# Fitting a helical minibinder to a surface of small side chains

A patch rich in alanine, serine and glycine poses an awkward chemical problem: it offers few large groups to grip, so a binder must work with close packing, hydroxyls and exposed backbone. The site here was such a patch, on a bifunctional inhibitor/plant lipid transfer protein/seed storage helical domain-containing protein.

Target sequence: MRFSKCSSFLLLLLLSSSAHGAGECGRVPVANVAIRMAPCAGASQSARAPVSPQCCAAVANIGRNPKCLCAVMLSSTARSAGVKPAVAVTIPKRCNLRNRPVGYKCGAYTLP

Starting minibinder, 86 residues: DDDEAPDADTQRELNDLLLALRFHKGAYEHERRNNPNRALLREYRRAIREADRFVRTRMPRPTRRSVRELAGHRDRIFEVLRRLSQ

In silico complex, binder last:
């Protein structure tokens, strides 16, 4: 009887479990996805601030999963970096994104 | 005591501050390529570099005080970004 296969299987399962299963952004932690929105740092300072192609591409990419985009905008990492949720939720509309999740509930906010 | 190791809440704050610093490093690279305000870009870079140096020297042994000081660095970085984004 070989117990080493069971040990290896348990170790692999533990490594998989440390990835938080299926969170708001799948296997990627919300905080790490928030880093990908760094091109939107300027756009996050005012609803009137310009958006850049790089910012809009990042938001479009993340926003294919509205649950993830919402979690990113509300995350403590985003808040600690100086992002205000009330401004961040305006970015998809300011980018003129097609098929943006209009009406999606994002905490106290509704995506315009 | 400010010189004590961080409790769980302070450790979570430290983790967020380290990720915020990483966010601003990425934001600087973007702004450097896209923003014409060279003086504010230099200020932004300087504030980020100062925070990064503080992390390298103080965060191997974090305290409640050093986490609060890192939050001060984050606030300066944020203020420069706000001005850069006018």

All structures and effects on binding described here were computed predictions, plausible but never measured.

At the start, binder helix 1 lay across the target segments from Ile35 to Ala41 and from Ser76 to Ala81, while helix 3 reached target Gln45, Gly82 and their neighbors. Each mutant was made from the best design so far, the incumbent, and compared with it. Mutations were carried forward only where stated.

## The middle of helix 1

Predicted binding affinity following p.Asp16Glu turned out lower. Binder Asp16 had hydrogen-bonded to target Ser76 and Thr77. Glutamate kept the Ser76 bond but switched to the backbone of Thr77, and binder Leu19 lost its packing against target Ile35 and Thr77. Since the charge was unchanged, the extra methylene probably disturbed the local spacing.

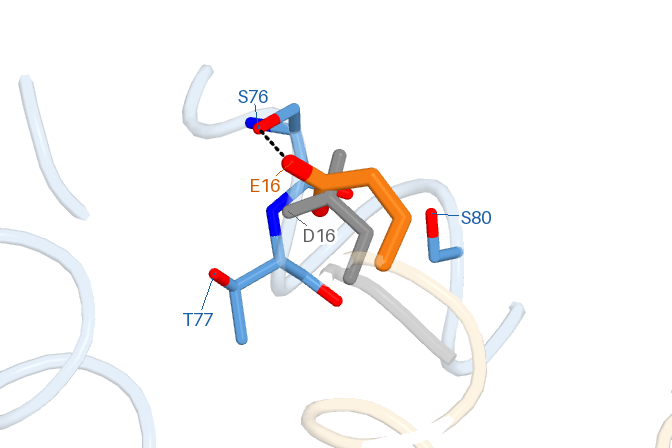
The p.Asp16Glu site, with the old side chain in gray, the new one in orange, and target Ser76, Thr77 and Ser80 in blue. Dashes in these pictures mark polar contacts in a single prediction; the discussion ignores those that don't recur across predictions.

Against this target, p.Ala20Leu was computed to be strongly unfavorable. Binder Ala20 had rested on target Ser80 and Ala81, whereas the leucine mutant could not be placed reliably. A space suited to a methyl group may have been too tight for a branched side chain.

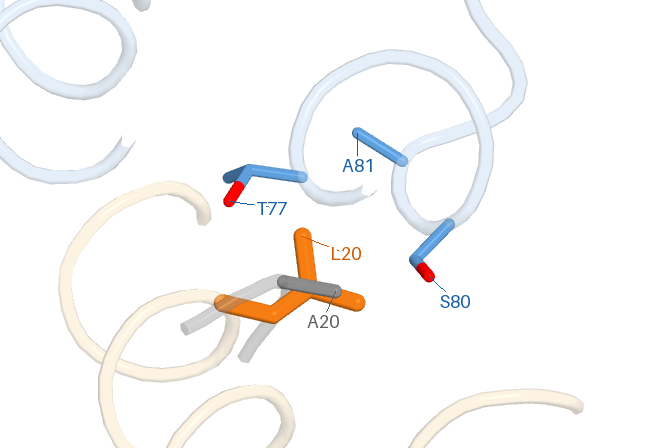
Binder p.Ala20Leu with target Thr77, Ser80 and Ala81.

The p.His24Gln mutant was predicted to associate less readily than the incumbent. Glutamine preserved the histidine's hydrogen bond to the backbone of target Ala81. However, binder Asp16 lost its packing on target Ser76 and its bond to Thr77, and binder Leu19 also left Thr77. Reproducing the local bond was apparently not enough to keep the helix seated as before.

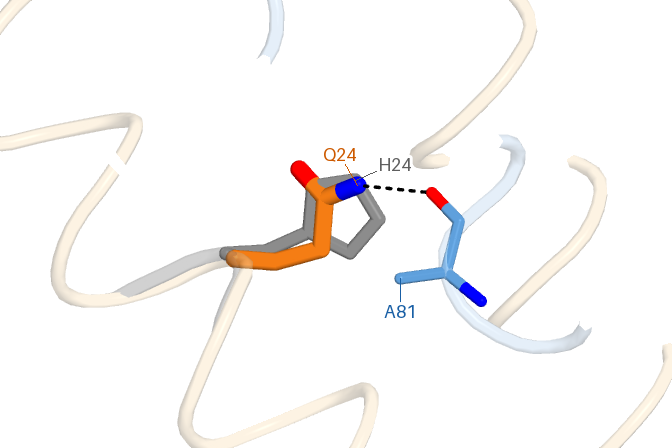
Binder p.His24Gln beside target Ala81.

Modelled affinity following p.Arg22Glu turned out far higher, and this mutant became the incumbent. Arginine had lain against target Ile35, which glutamate only grazed. Binder Asp16 gained a bond to the backbone of target Thr77, while binder Phe23 lost contact with Ile35. These small shifts hardly explained so large a gain. Relief of charge repulsion was one possibility, since the target is rich in basic residues, including Arg36 next to Ile35.

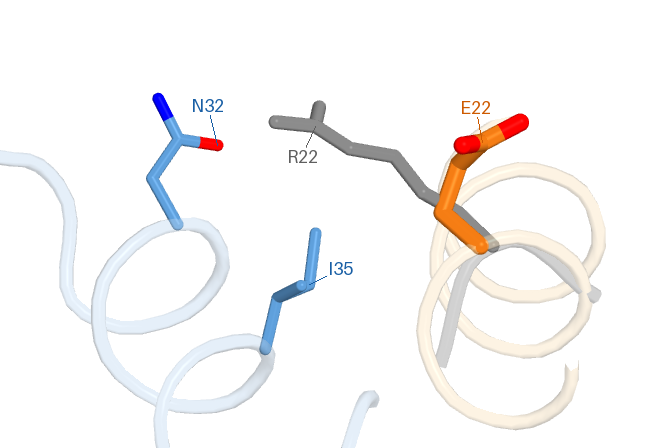
Binder p.Arg22Glu with target Asn32 and Ile35.

## Along helix 1 and into helix 2

For p.Asn34Arg, the prediction was essentially no effect. Binder Asn34 had brushed target Gln54, and arginine brushed target Pro50 instead. Neither made a substantial contact, so there was probably little to gain or lose.

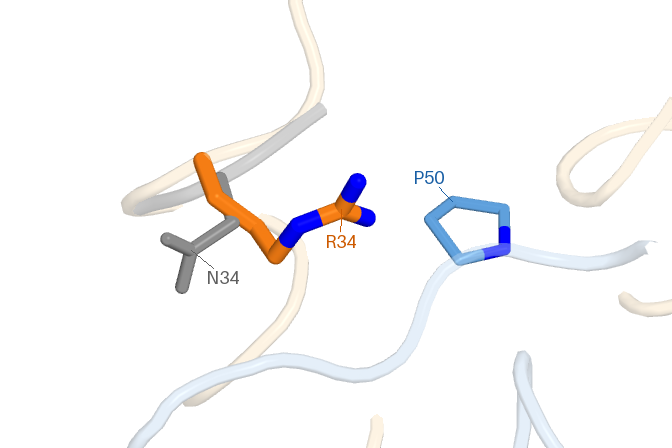
An overlay of old and new side chains for p.Asn34Arg, with target Pro50.

The p.Asp16Gly mutant was expected to associate far less readily than the incumbent. The aspartate's hydrogen bonds to target Ser76 and Thr77 disappeared, leaving a glancing contact with Ser80. Glycine also tends to destabilize helices. Together with the glutamate result, this suggested that the target's hydroxyls suited a carboxylate on a short stem.

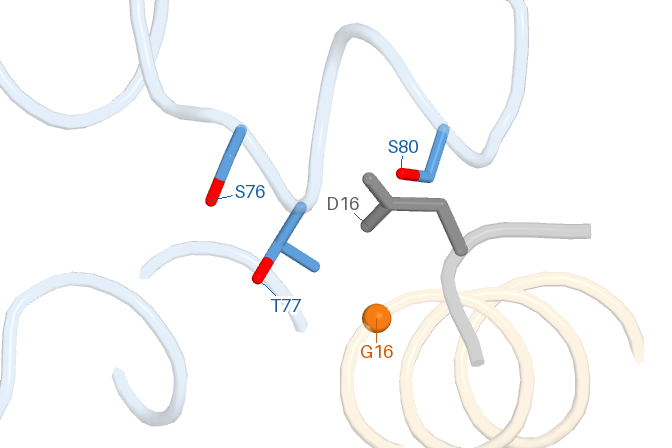
Binder p.Asp16Gly with target Ser76, Thr77 and Ser80.

Computed affinity following p.Ala20Leu, now in a binder carrying Glu22, turned out far lower. Alanine's close fit on target Ser80 and Ala81 again gave way to an uncertain binding arrangement. The improvement two residues away had seemingly made no extra room here.

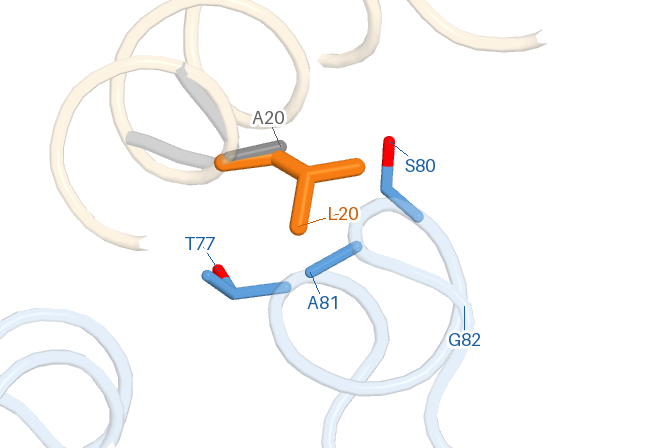
An overlay for p.Ala20Leu, with target Thr77, Ser80, Ala81 and Gly82.

Pairing p.Asn34Gln with the target had no appreciable predicted effect. The longer amide skimmed target Ser52 as well as Gln54, and binder Ala27 settled against target Ala38. As with arginine, position 34 itself remained only loosely engaged.

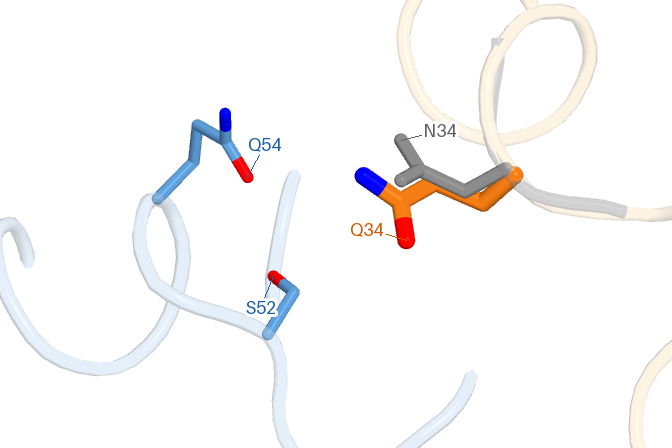
Binder p.Asn34Gln with target Ser52 and Gln54.

The p.Arg45Glu mutant was modelled as associating about as readily as the incumbent. On binder helix 2, Arg45 had no consistent partner, and glutamate scarcely reached target Phe3. The same charge reversal had mattered greatly at position 22, which implied that location counted for more than the binder's net charge.

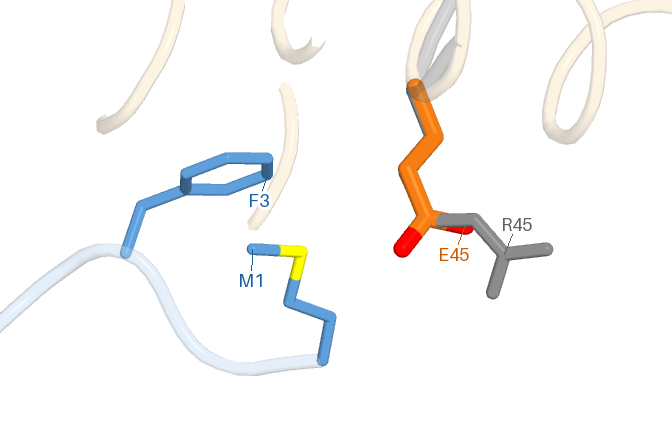
An overlay for p.Arg45Glu, with target Met1 and Phe3.

## Helix 1 opposite target Ala31 to Gly42

Predicted affinity following p.Phe23Ala turned out far lower. The ring of binder Phe23 had covered target Met37, Ala38, Ala41 and Ala81, bridging two segments of the site. With alanine, no dependable complex emerged. A methyl group presumably could not fill the nonpolar space among these residues.

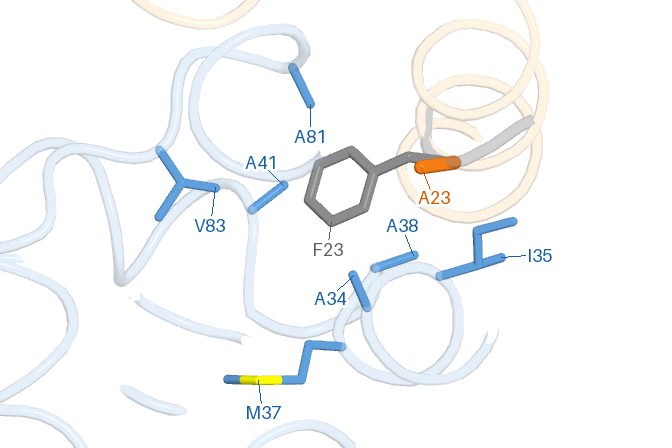
An overlay for p.Phe23Ala, with target Ala34, Ile35, Met37, Ala38, Ala41, Ala81 and Val83.

Against the target, p.Leu19His was computed to be favorable, and it joined Glu22 in the incumbent. Leucine had leaned on target Thr77 alone. Histidine kept that contact, reached target Ala31 and Ile35, and hydrogen-bonded to Asn32. Binder Glu22 also closed onto Ile35, although binder Asp16 lost its bond to the Thr77 backbone. The imidazole likely suited this mixed patch by offering both a flat packing face and polar nitrogens.

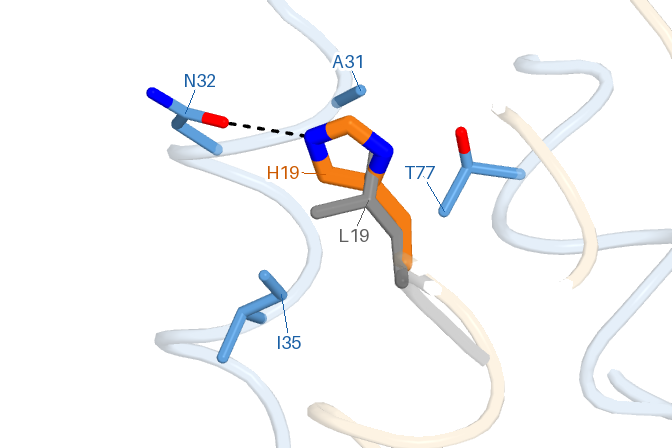
Binder p.Leu19His with target Ala31, Asn32, Ile35 and Thr77.

The p.Ala27Ile mutant was predicted to associate far less readily than the incumbent. Binder Ala27 had only lightly touched target Ala38 and Ala41, yet isoleucine left the binder without a credible docking position. Light contact need not mean spare room, and the bulky, beta-branched side chain may have held the helices apart.

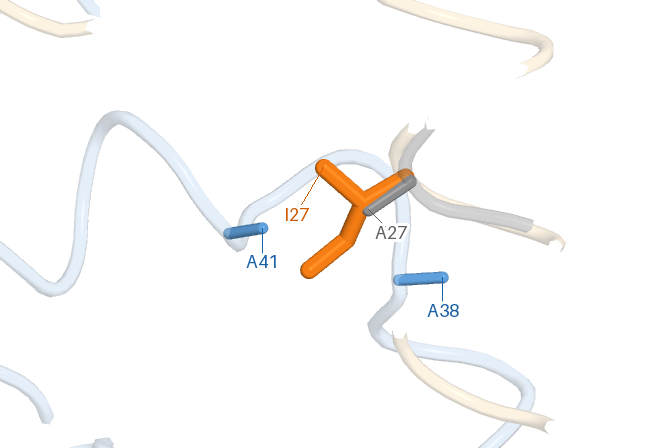
An overlay for p.Ala27Ile, with target Ala38 and Ala41.

Modelled affinity following p.Glu31Leu turned out lower. Glutamate had just reached target Gly42, whereas leucine packed against target Ala38 and Pro39, and the binder shifted. Binder Phe23 gained target Ala34, Ile35 and Thr77, but binder Asp16 let go of target Ser76, and binder His19 of target Ala31. The new hydrophobic contacts apparently did not repay what the movement cost.

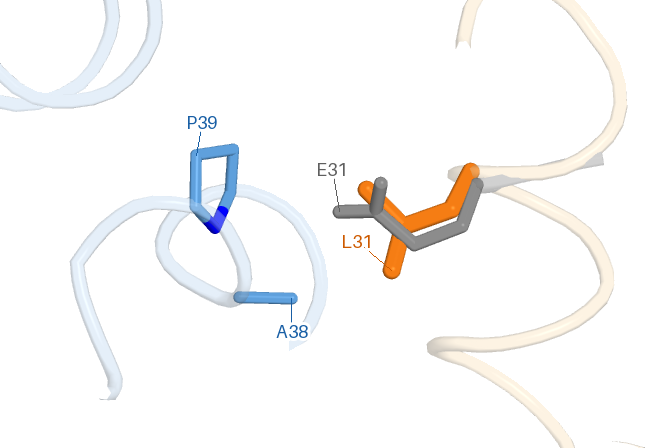
An overlay for p.Glu31Leu, with target Ala38 and Pro39.

## Around target Ser80 to Gly82

For p.Phe78Arg, the predicted effect on binding was favorable, and the mutation was kept alongside His19 and Glu22. On binder helix 3, phenylalanine had rested on target Gly82; arginine lay along both Ala81 and Gly82, while binder Arg74 lost its bond to the backbone of target Ser80. A target helix ends here, and its exposed carbonyls may have suited a flexible, positive side chain, although Arg78 showed no hydrogen bond in this mutant.

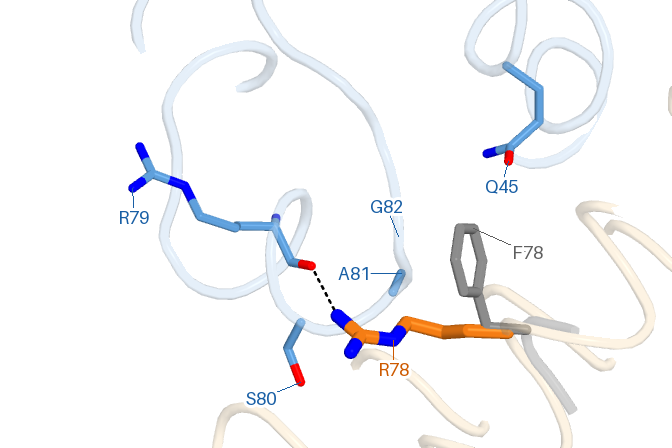
Binder p.Phe78Arg with target Gln45, Arg79, Ser80, Ala81 and Gly82.

Computed affinity following p.Ala20Leu in this new incumbent turned out far lower. This time leucine did sit on target Ser80 and Ala81, and binder Arg78 bonded to the Ser80 backbone. However, binder Asp16 lost its packing on target Ser76 and its bond to Thr77, and binder His19 came away from Thr77. The extra bulk seemed to fit only at its neighbors' expense.

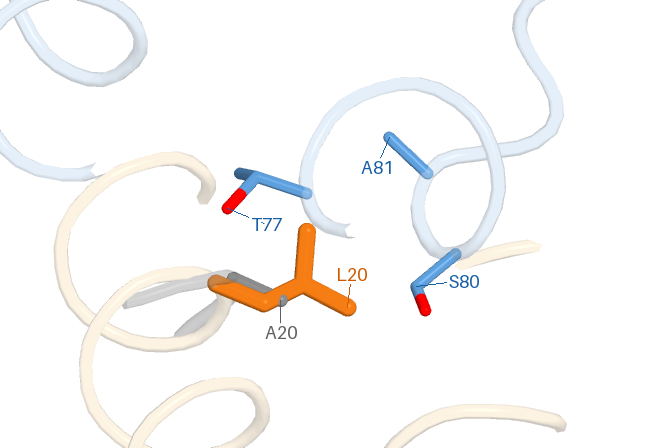
Binder p.Ala20Leu beside target Thr77, Ser80 and Ala81.

## Across target Met37 to Gln54

Pairing p.His30Asp with the target made little predicted difference. Aspartate retained the histidine's contact with target Pro39 and its hydrogen bond to Ser52, but not its packing on Gln54. Binder Asn34 and Arg74 gained bonds to target Gln54 and the Ser80 backbone, respectively, while binder Asp16 and His19 lost theirs to target Thr77 and Asn32. Gains and losses may have cancelled.

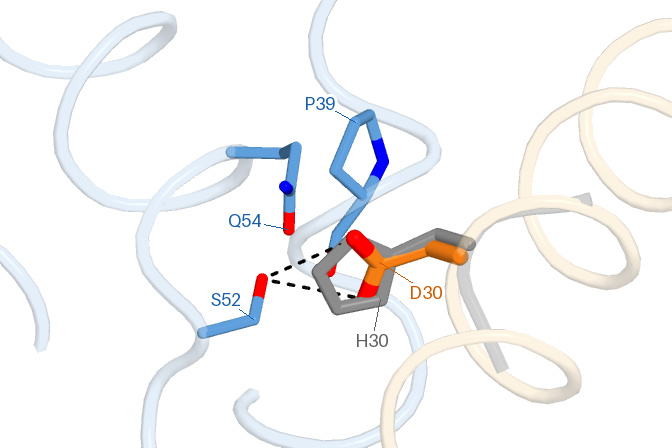
An overlay for p.His30Asp, with target Pro39, Ser52 and Gln54.

The p.Ser85Gln mutant was expected to associate about as readily as the incumbent. Near the end of helix 3, glutamine added target Gly42 to serine's contact with Gln45. Binder Arg74 regained its bond to the target's Ser80 backbone, and binder Phe23 slipped off target Val83. The longer reach brought no evident net benefit.

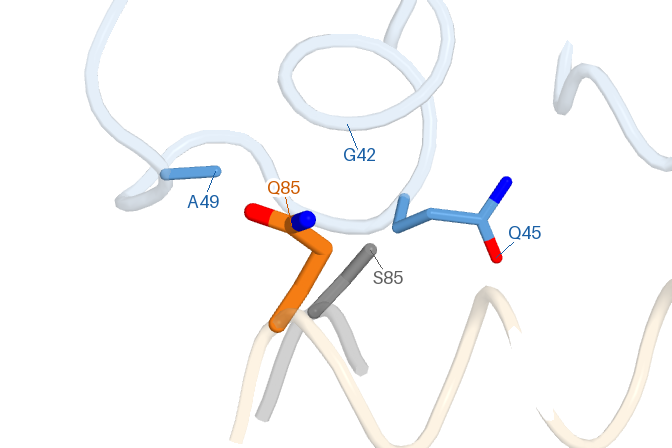
Binder p.Ser85Gln with target Gly42, Gln45 and Ala49.

Predicted affinity following p.His30Arg turned out roughly unchanged. Arginine packed against target Pro39 and Gln54 as histidine had, but made no hydrogen bond to Ser52. With both aspartate and arginine tolerated, neither charge nor that bond appeared decisive here.

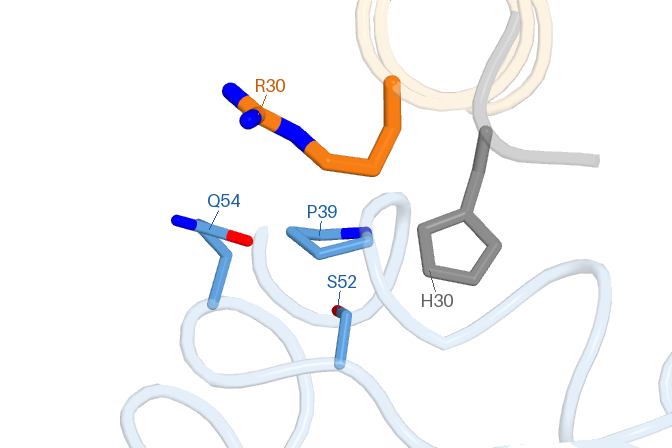
Binder p.His30Arg with target Pro39, Ser52 and Gln54.

Against the target, p.Phe23Lys was modelled as strongly unfavorable. Phenylalanine had nestled among target Met37, Ala38, Ala41, Ala81 and Val83, and the lysine mutant found no well-defined placement. Lysine has length but lacks a broad ring, and its charge is costly to bury. Like alanine, it probably failed to supply the nonpolar bulk this spot needed.

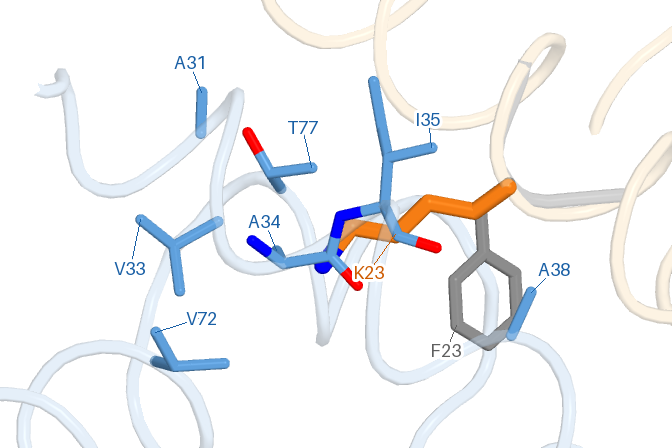
An overlay for p.Phe23Lys, with target residues including Ala34, Ile35, Ala38 and Thr77.

## The whole interface

The best design overall was p.Leu19His/p.Arg22Glu/p.Phe78Arg. It was predicted to bind far better than the start, and its interface was modelled with confidence.

Final sequence: DDDEAPDADTQRELNDLLHALEFHKGAYEHERRNNPNRALLREYRRAIREADRFVRTRMPRPTRRSVRELAGHRDRIREVLRRLSQ

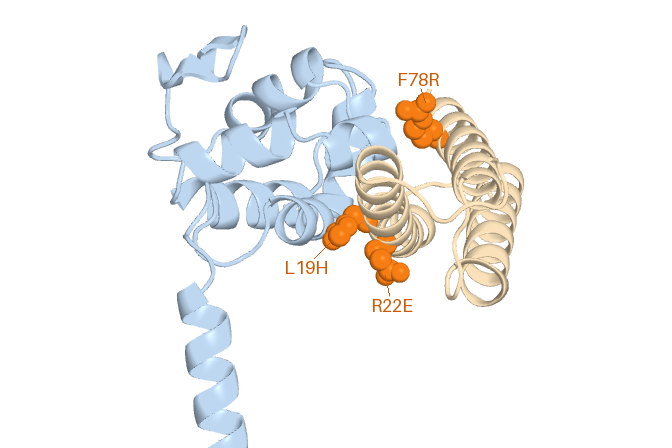
The final complex, with the target in pale blue, the binder in pale orange, and the side chains of p.Leu19His/p.Arg22Glu/p.Phe78Arg as orange spheres.

The predictions favored an interface carried mainly by binder helix 1. At its center, a large aromatic side chain, Phe23, covered the target's nonpolar patch, flanked by small alanines at positions 20 and 27. Around this core they favored specific polar groups: Asp16 for target Ser76 and Thr77, His19 for target Asn32 and its nonpolar neighbors, and His24 for the backbone of target Ala81. Glutamate was much preferred to arginine at binder position 22, and arginine was preferred to phenylalanine at 78. Binder positions 30, 34, 45 and 85 tolerated the polar replacements tried, without benefit.

The predictions argued against adding bulk at binder positions 20 or 27, putting a small or charged residue at 23, lengthening or removing the side chain at 16, and placing glutamine at 24 or leucine at 31. A new contact was best judged by what happened to the existing ones around it.